# Interface substitutions in an antibody Fv against a phage-like protein

The target is an Enterobacterales protein, or possibly one domain of it, that resembles a bacteriophage protein.

Target sequence: MPEYHRARTLKMSVDAVSSLFALMPNLSNEAKQCAAANIVNPIVGFEAVPLPALEEKYYTAGEVGKMLEVSANKIGRVANEHNLKNKQHGKFFLDKSAHSDKQVEAFRYNENGIKALRHLIHGVEVA

Starting Fv: VH: EVQLVESGGGLVKPGGSLKLSCAASGFTVSDYYMSWVRQTPEKRLEWVAMITEGDGSKYYPDSVKGRFTISRDNAKNTLYLQMSSLRSEDTAMYYCARSDYETGLQYWGQGTLVTVSA VL: DIQMTQSPASQSASLGESVTITCLASQTISNDVAWYQQKPGKSPQLLIYAAKNLADGVPSRFSGSGSGTKFSFKISSLQAEDFVSYYCQQDYTYPYTFGGGTKLEIK

Numbering is sequential along each chain and follows no antibody scheme. All structures and binding changes described here are computational predictions, not experimental observations.

The site centers on the helices and loops from target G62 to R77. In the starting complex, light-chain D32 and D91 form salt bridges with a basic patch made by target K74 and R77, and light-chain CDR3 lies along target E69 to N73. The heavy chain reaches target G62, K66, A72, G76 and R77, as well as V104 and E105. Each variant is compared with the baseline, the best design up to that point.

## Light-chain Y92I/Y94H

Light-chain Y92I/Y94H probably makes little difference to predicted binding, and the baseline is kept. Light-chain I92 loses the tyrosine's packing against target V70 and K74 and one hydrogen bond to S71, but retains the backbone-to-backbone bond with S71. Light-chain H94 gives up packing on target S71 and a hydrogen bond to the A72 backbone, while light-chain T93 loses its bond to the target E69 backbone.

New hydrogen bonds, from heavy-chain E53 to target T60 and G62 and from heavy-chain S57 to target K66, may offset these losses.

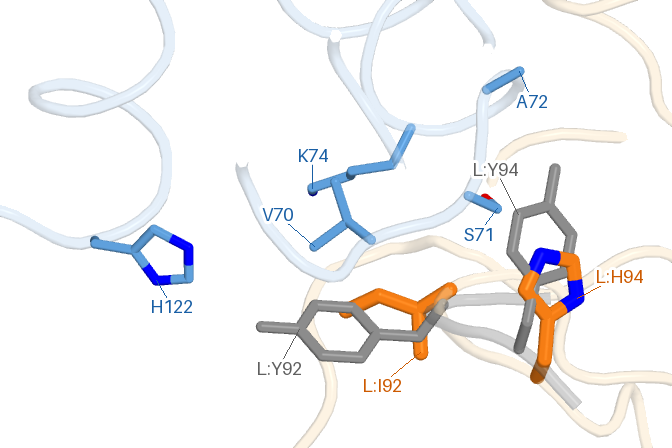
Light-chain Y92I/Y94H near target V70, S71, A72 and K74, with old side chains in gray, new ones in orange and target residues in blue. Dashes in these pictures mark polar contacts in a single prediction; the text goes by what most predictions agree on, which may be fewer bonds.

## Heavy-chain K58V and light-chain D32A

Predicted binding by this variant trails that of the baseline, which is retained. Heavy-chain K58 has no stable contact, whereas light-chain D32 packs against target K74 and forms salt bridges with K74 and R77. The variant cannot be placed reliably on the target, so its contacts are unknown. Removing a carboxylate from the basic patch is the likelier cause, although the two substitutions are not separated.

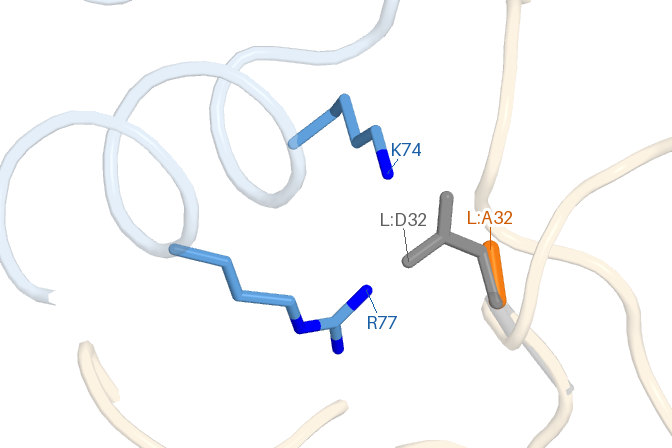
Light-chain D32A beside target K74 and R77, superimposed on the baseline pose.

## Heavy-chain Y101A and light-chain D91Y

For this binder, heavy-chain Y101A with light-chain D91Y is predicted to hinder binding, and neither is kept. In the baseline, heavy-chain Y101 rests against target G76 and E105, and light-chain D91 makes a backbone hydrogen bond to target S71 and a salt bridge with R77. No dependable complex emerges for the variant. Alanine presumably sacrifices packing, while tyrosine puts a bulky neutral ring where a charge complements the target.

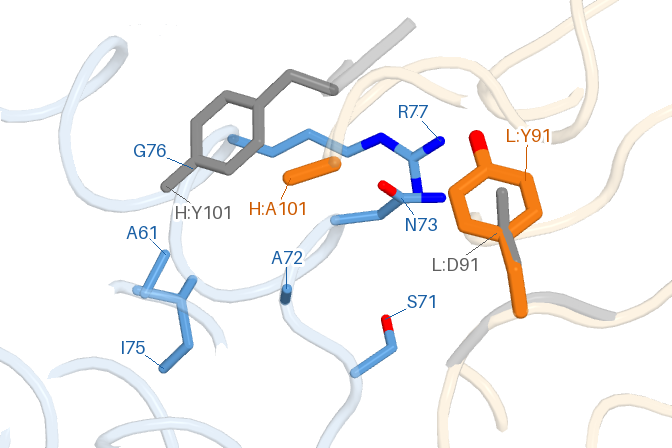
Heavy-chain Y101A and light-chain D91Y overlaid on the baseline pose, near target S71, G76 and R77.

## Heavy-chain F27H/D55K

The heavy-chain F27H/D55K variant looks like a step backward in the model and is set aside. Heavy-chain F27 only grazes target H99, and heavy-chain D55 sits near the like-charged target E63. Lysine might be expected to relieve that repulsion, so the baseline contacts do not explain the result, and the variant's own placement is uncertain.

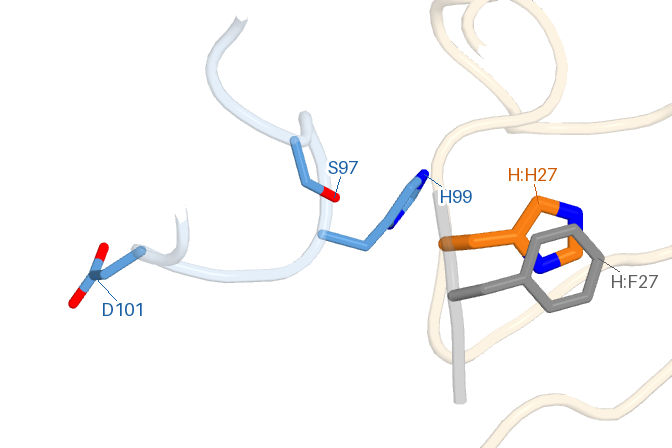
Heavy-chain F27H with target S97, H99 and D101.

## Light-chain T93L/Y94F

Light-chain T93L/Y94F probably impairs binding, according to the model, and is not adopted. Light-chain T93 and Y94 hydrogen-bond to the target backbone at E69 and A72, respectively, and the tyrosine also packs against target S71. Both replacements lack a hydroxyl, which may leave polar backbone groups without partners, but the modelled complex is too uncertain to confirm this.

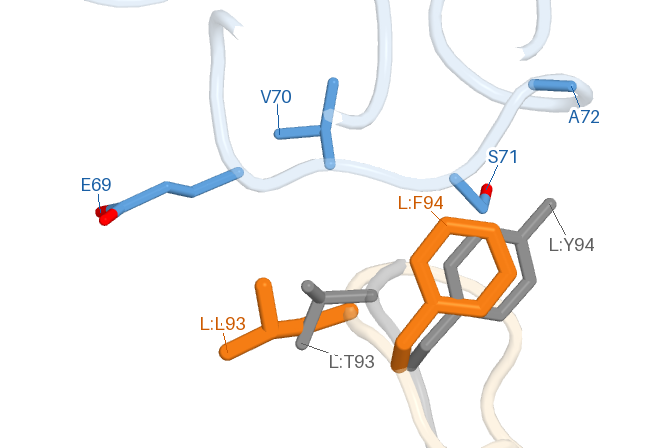
Light-chain T93L/Y94F placed on the baseline pose, alongside target E69 to A72.

## Heavy-chain D100N and light-chain Y94F

Computed binding by this variant falls short of the baseline, which stands. Heavy-chain D100 has no persistent target contact, and light-chain F94 again lacks the hydroxyl that could bond to target A72. No clear binding geometry is obtained. Light-chain Y94F now appears in two unfavorable pairs, though removing negative charge from heavy-chain CDR3 near a basic site could also matter.

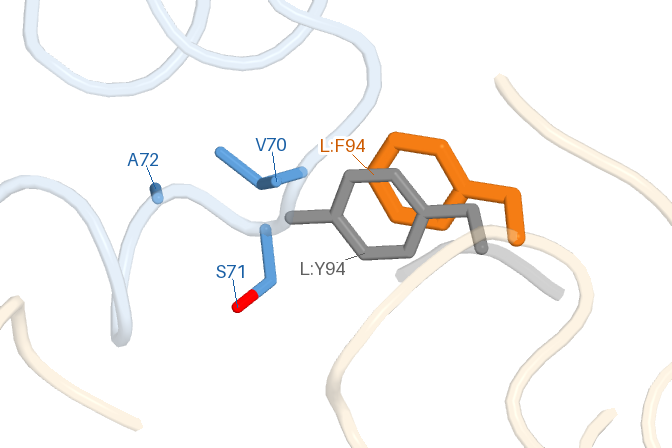
Light-chain Y94F with target V70, S71 and A72.

## Heavy-chain E102K/G104N

For this binder, heavy-chain E102K/G104N hinders predicted binding and is discarded. Heavy-chain E102 lies against target R77 and makes a backbone hydrogen bond to it, while heavy-chain G104 brushes target N73 and R77. The variant's contacts cannot be assigned. Lysine plausibly repels the arginine, and asparagine may disturb the loop conformation.

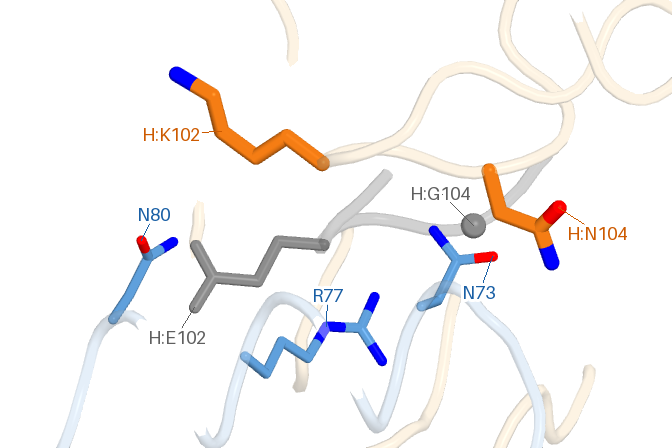
Heavy-chain E102K/G104N with target N73, R77 and N80.

## Heavy-chain D55H/G104L

The heavy-chain D55H/G104L variant looks like a setback for predicted binding, leaving the baseline unchanged. Histidine removes the negative charge near target E63, and leucine adds bulk near target N73 and R77. Crowding is possible, but without a trustworthy complex the cause remains open.

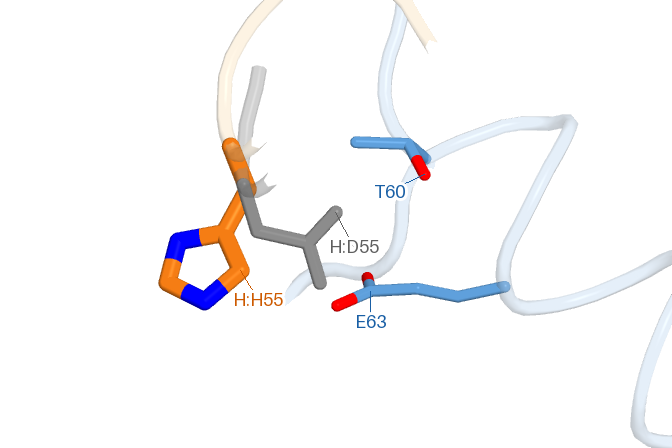
Heavy-chain D55H superimposed on the baseline pose, beside target T60 and E63.

## Heavy-chain G104P and light-chain Y94N

Heavy-chain G104P with light-chain Y94N probably improves binding in the model, and this variant becomes the baseline. Proline, like the glycine before it, only skims target N73 and R77. Light-chain N94 loses the hydrogen bond to target A72 and retains only marginal contact with S71, and heavy-chain Y32 no longer packs against target V104.

These contacts do not account for the gain. Proline may hold heavy-chain CDR3 in a suitable shape, but neither substitution is tested alone.

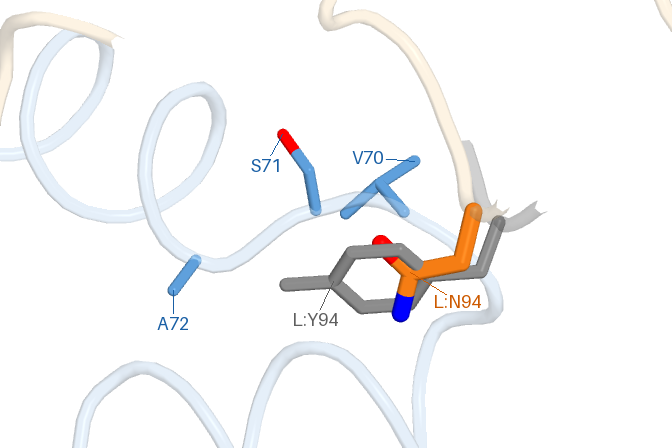
Light-chain Y94N with target V70, S71 and A72.

## Heavy-chain Y33H/Y59W

Predicted binding by the heavy-chain Y33H/Y59W variant surpasses that of the baseline, and both substitutions carry forward. Heavy-chain H33 preserves the packing against target A72. Heavy-chain Y59 by now makes only glancing contact with target K66, whereas tryptophan packs against it, its broad ring suiting the lysine's long hydrocarbon segment.

Elsewhere, heavy-chain E53 trades packing on target T60 for a salt bridge with R108, and heavy-chain D55 gains packing and a hydrogen bond with target T60. These gains may outweigh the loss of the heavy-chain D100 backbone bond to target N73 and of heavy-chain Y101 packing on target A106.

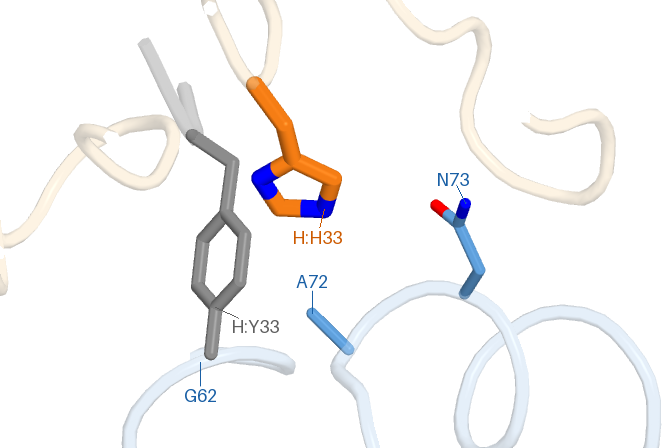
Heavy-chain Y33H with target G62, A72 and N73.

## Heavy-chain E53L/D55H

For this binder, heavy-chain E53L/D55H is predicted to hinder binding severely and is rejected. Leucine cannot maintain the salt bridge to target R108, and histidine replaces an aspartate that hydrogen-bonds to target T60 and packs against T60 and E63. The variant has no well-defined placement, but the result suggests that these interactions are worth more than relief of the repulsion from target E63.

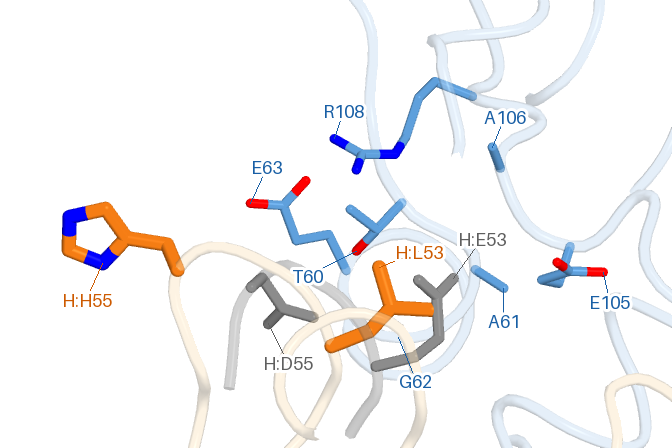
Heavy-chain E53L/D55H with target T60, G62, E63 and R108.

## Heavy-chain H33V and light-chain Y96T

This variant looks about even with the baseline in predicted binding and is not carried forward. Heavy-chain V33 scarcely reaches target A72, where histidine packs, and light-chain T96 loses the tyrosine's packing on target S71 and hydrogen bond to N73.

Heavy-chain E53 exchanges its salt bridge for packing on target T60 and a bond to the G62 backbone, and heavy-chain D100 regains its backbone bond to target N73. Heavy-chain D31 loses packing on target V104, and heavy-chain D55 its bond to target T60. The gains and losses apparently balance.

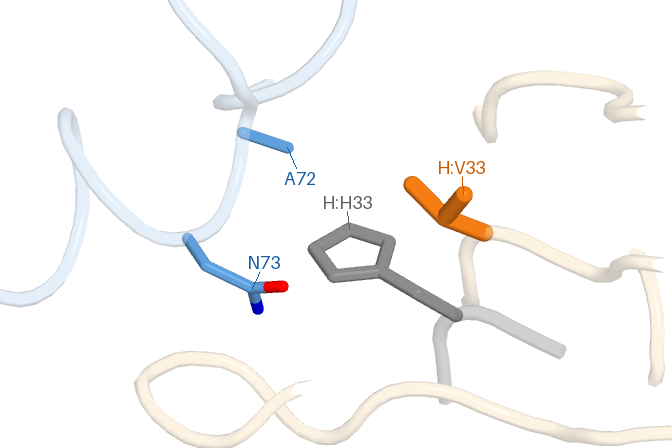
Heavy-chain H33V with target A72 and N73.

## Heavy-chain Y101N/E102D

Heavy-chain Y101N/E102D probably improves binding, as computed, and becomes the baseline. Heavy-chain Y101 at this stage touches the target only lightly. So does asparagine, which stays near target A72, N73 and G76 but approaches N80 and K85 instead of V104. Heavy-chain D102 keeps the backbone hydrogen bond and packing with target R77 and the hydrogen bond to N80, losing only the packing on N80.

The contacts offer no clear explanation, though smaller side chains that preserve the negative charge may fit this helix more easily.

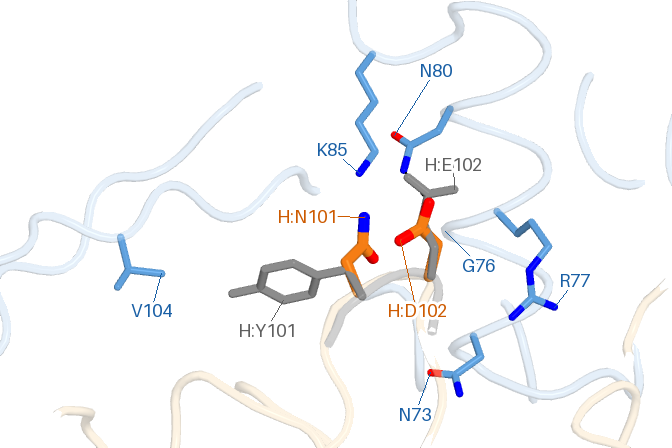
Heavy-chain Y101N/E102D with target N73, G76, R77, N80, K85 and V104.

## Heavy-chain E53R/D102K

Predicted binding by the heavy-chain E53R/D102K variant falls far behind that of the baseline, and the pair is dropped. Heavy-chain E53 pairs with target R108, and heavy-chain D102 engages target R77 and N80. No reliable complex is found, but both substitutions put a positive charge where an acid meets an arginine, making repulsion a likely cause.

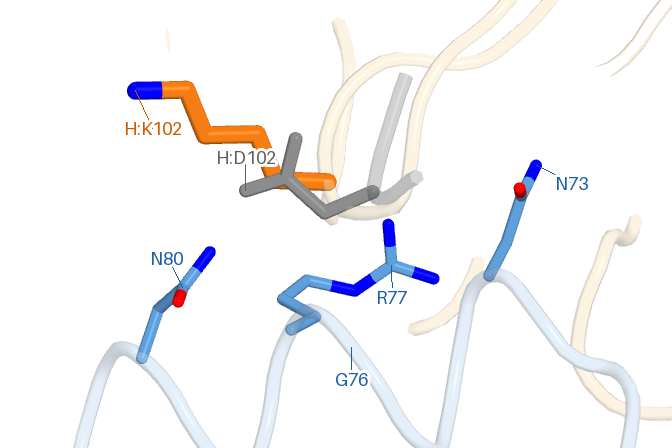
Heavy-chain D102K with target N73, G76, R77 and N80.

## Final design and target preferences

The best design carries heavy-chain Y33H/Y59W/Y101N/E102D/G104P and light-chain Y94N. Its predicted binding is far better than that of the starting Fv, and its interface is modelled with moderate confidence.

Final Fv: VH: EVQLVESGGGLVKPGGSLKLSCAASGFTVSDYHMSWVRQTPEKRLEWVAMITEGDGSKWYPDSVKGRFTISRDNAKNTLYLQMSSLRSEDTAMYYCARSDNDTPLQYWGQGTLVTVSA VL: DIQMTQSPASQSASLGESVTITCLASQTISNDVAWYQQKPGKSPQLLIYAAKNLADGVPSRFSGSGSGTKFSFKISSLQAEDFVSYYCQQDYTNPYTFGGGTKLEIK

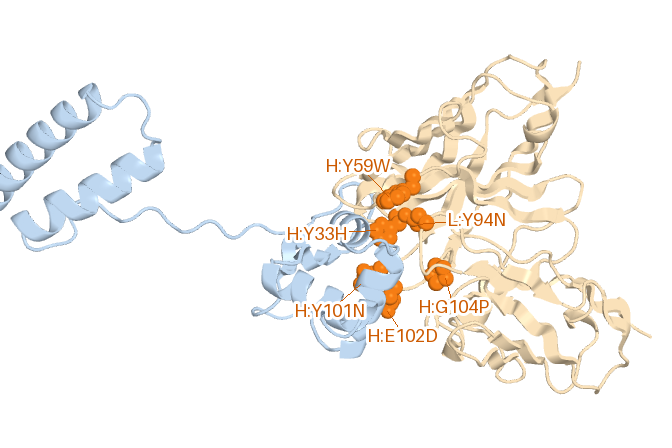
The final complex, with the target in pale blue, the binder in pale orange and side chains that differ from the start as orange spheres.

The predictions favor acidic side chains facing the target's basic residues: light-chain D32 and D91 at the target K74 and R77 patch, heavy-chain D102 at target R77, and heavy-chain E53 at target R108. Heavy-chain D55, bonded to target T60, appears worth keeping despite nearby target E63.

Around these charges, the favored design places a large aromatic at heavy-chain 59 against target K66, a small polar residue at heavy-chain 101 and proline at heavy-chain 104. Light-chain 92 pairs its backbone with target S71. The rings at heavy-chain 33 and light-chain 92, 94 and 96 appear replaceable in some combinations.

The main changes to avoid are neutralizing or reversing the interface acids. Variants with phenylalanine at light-chain 94, or asparagine or leucine at heavy-chain 104, also fare worse. Because every substitution is tested in a pair, these preferences for individual positions remain inferences.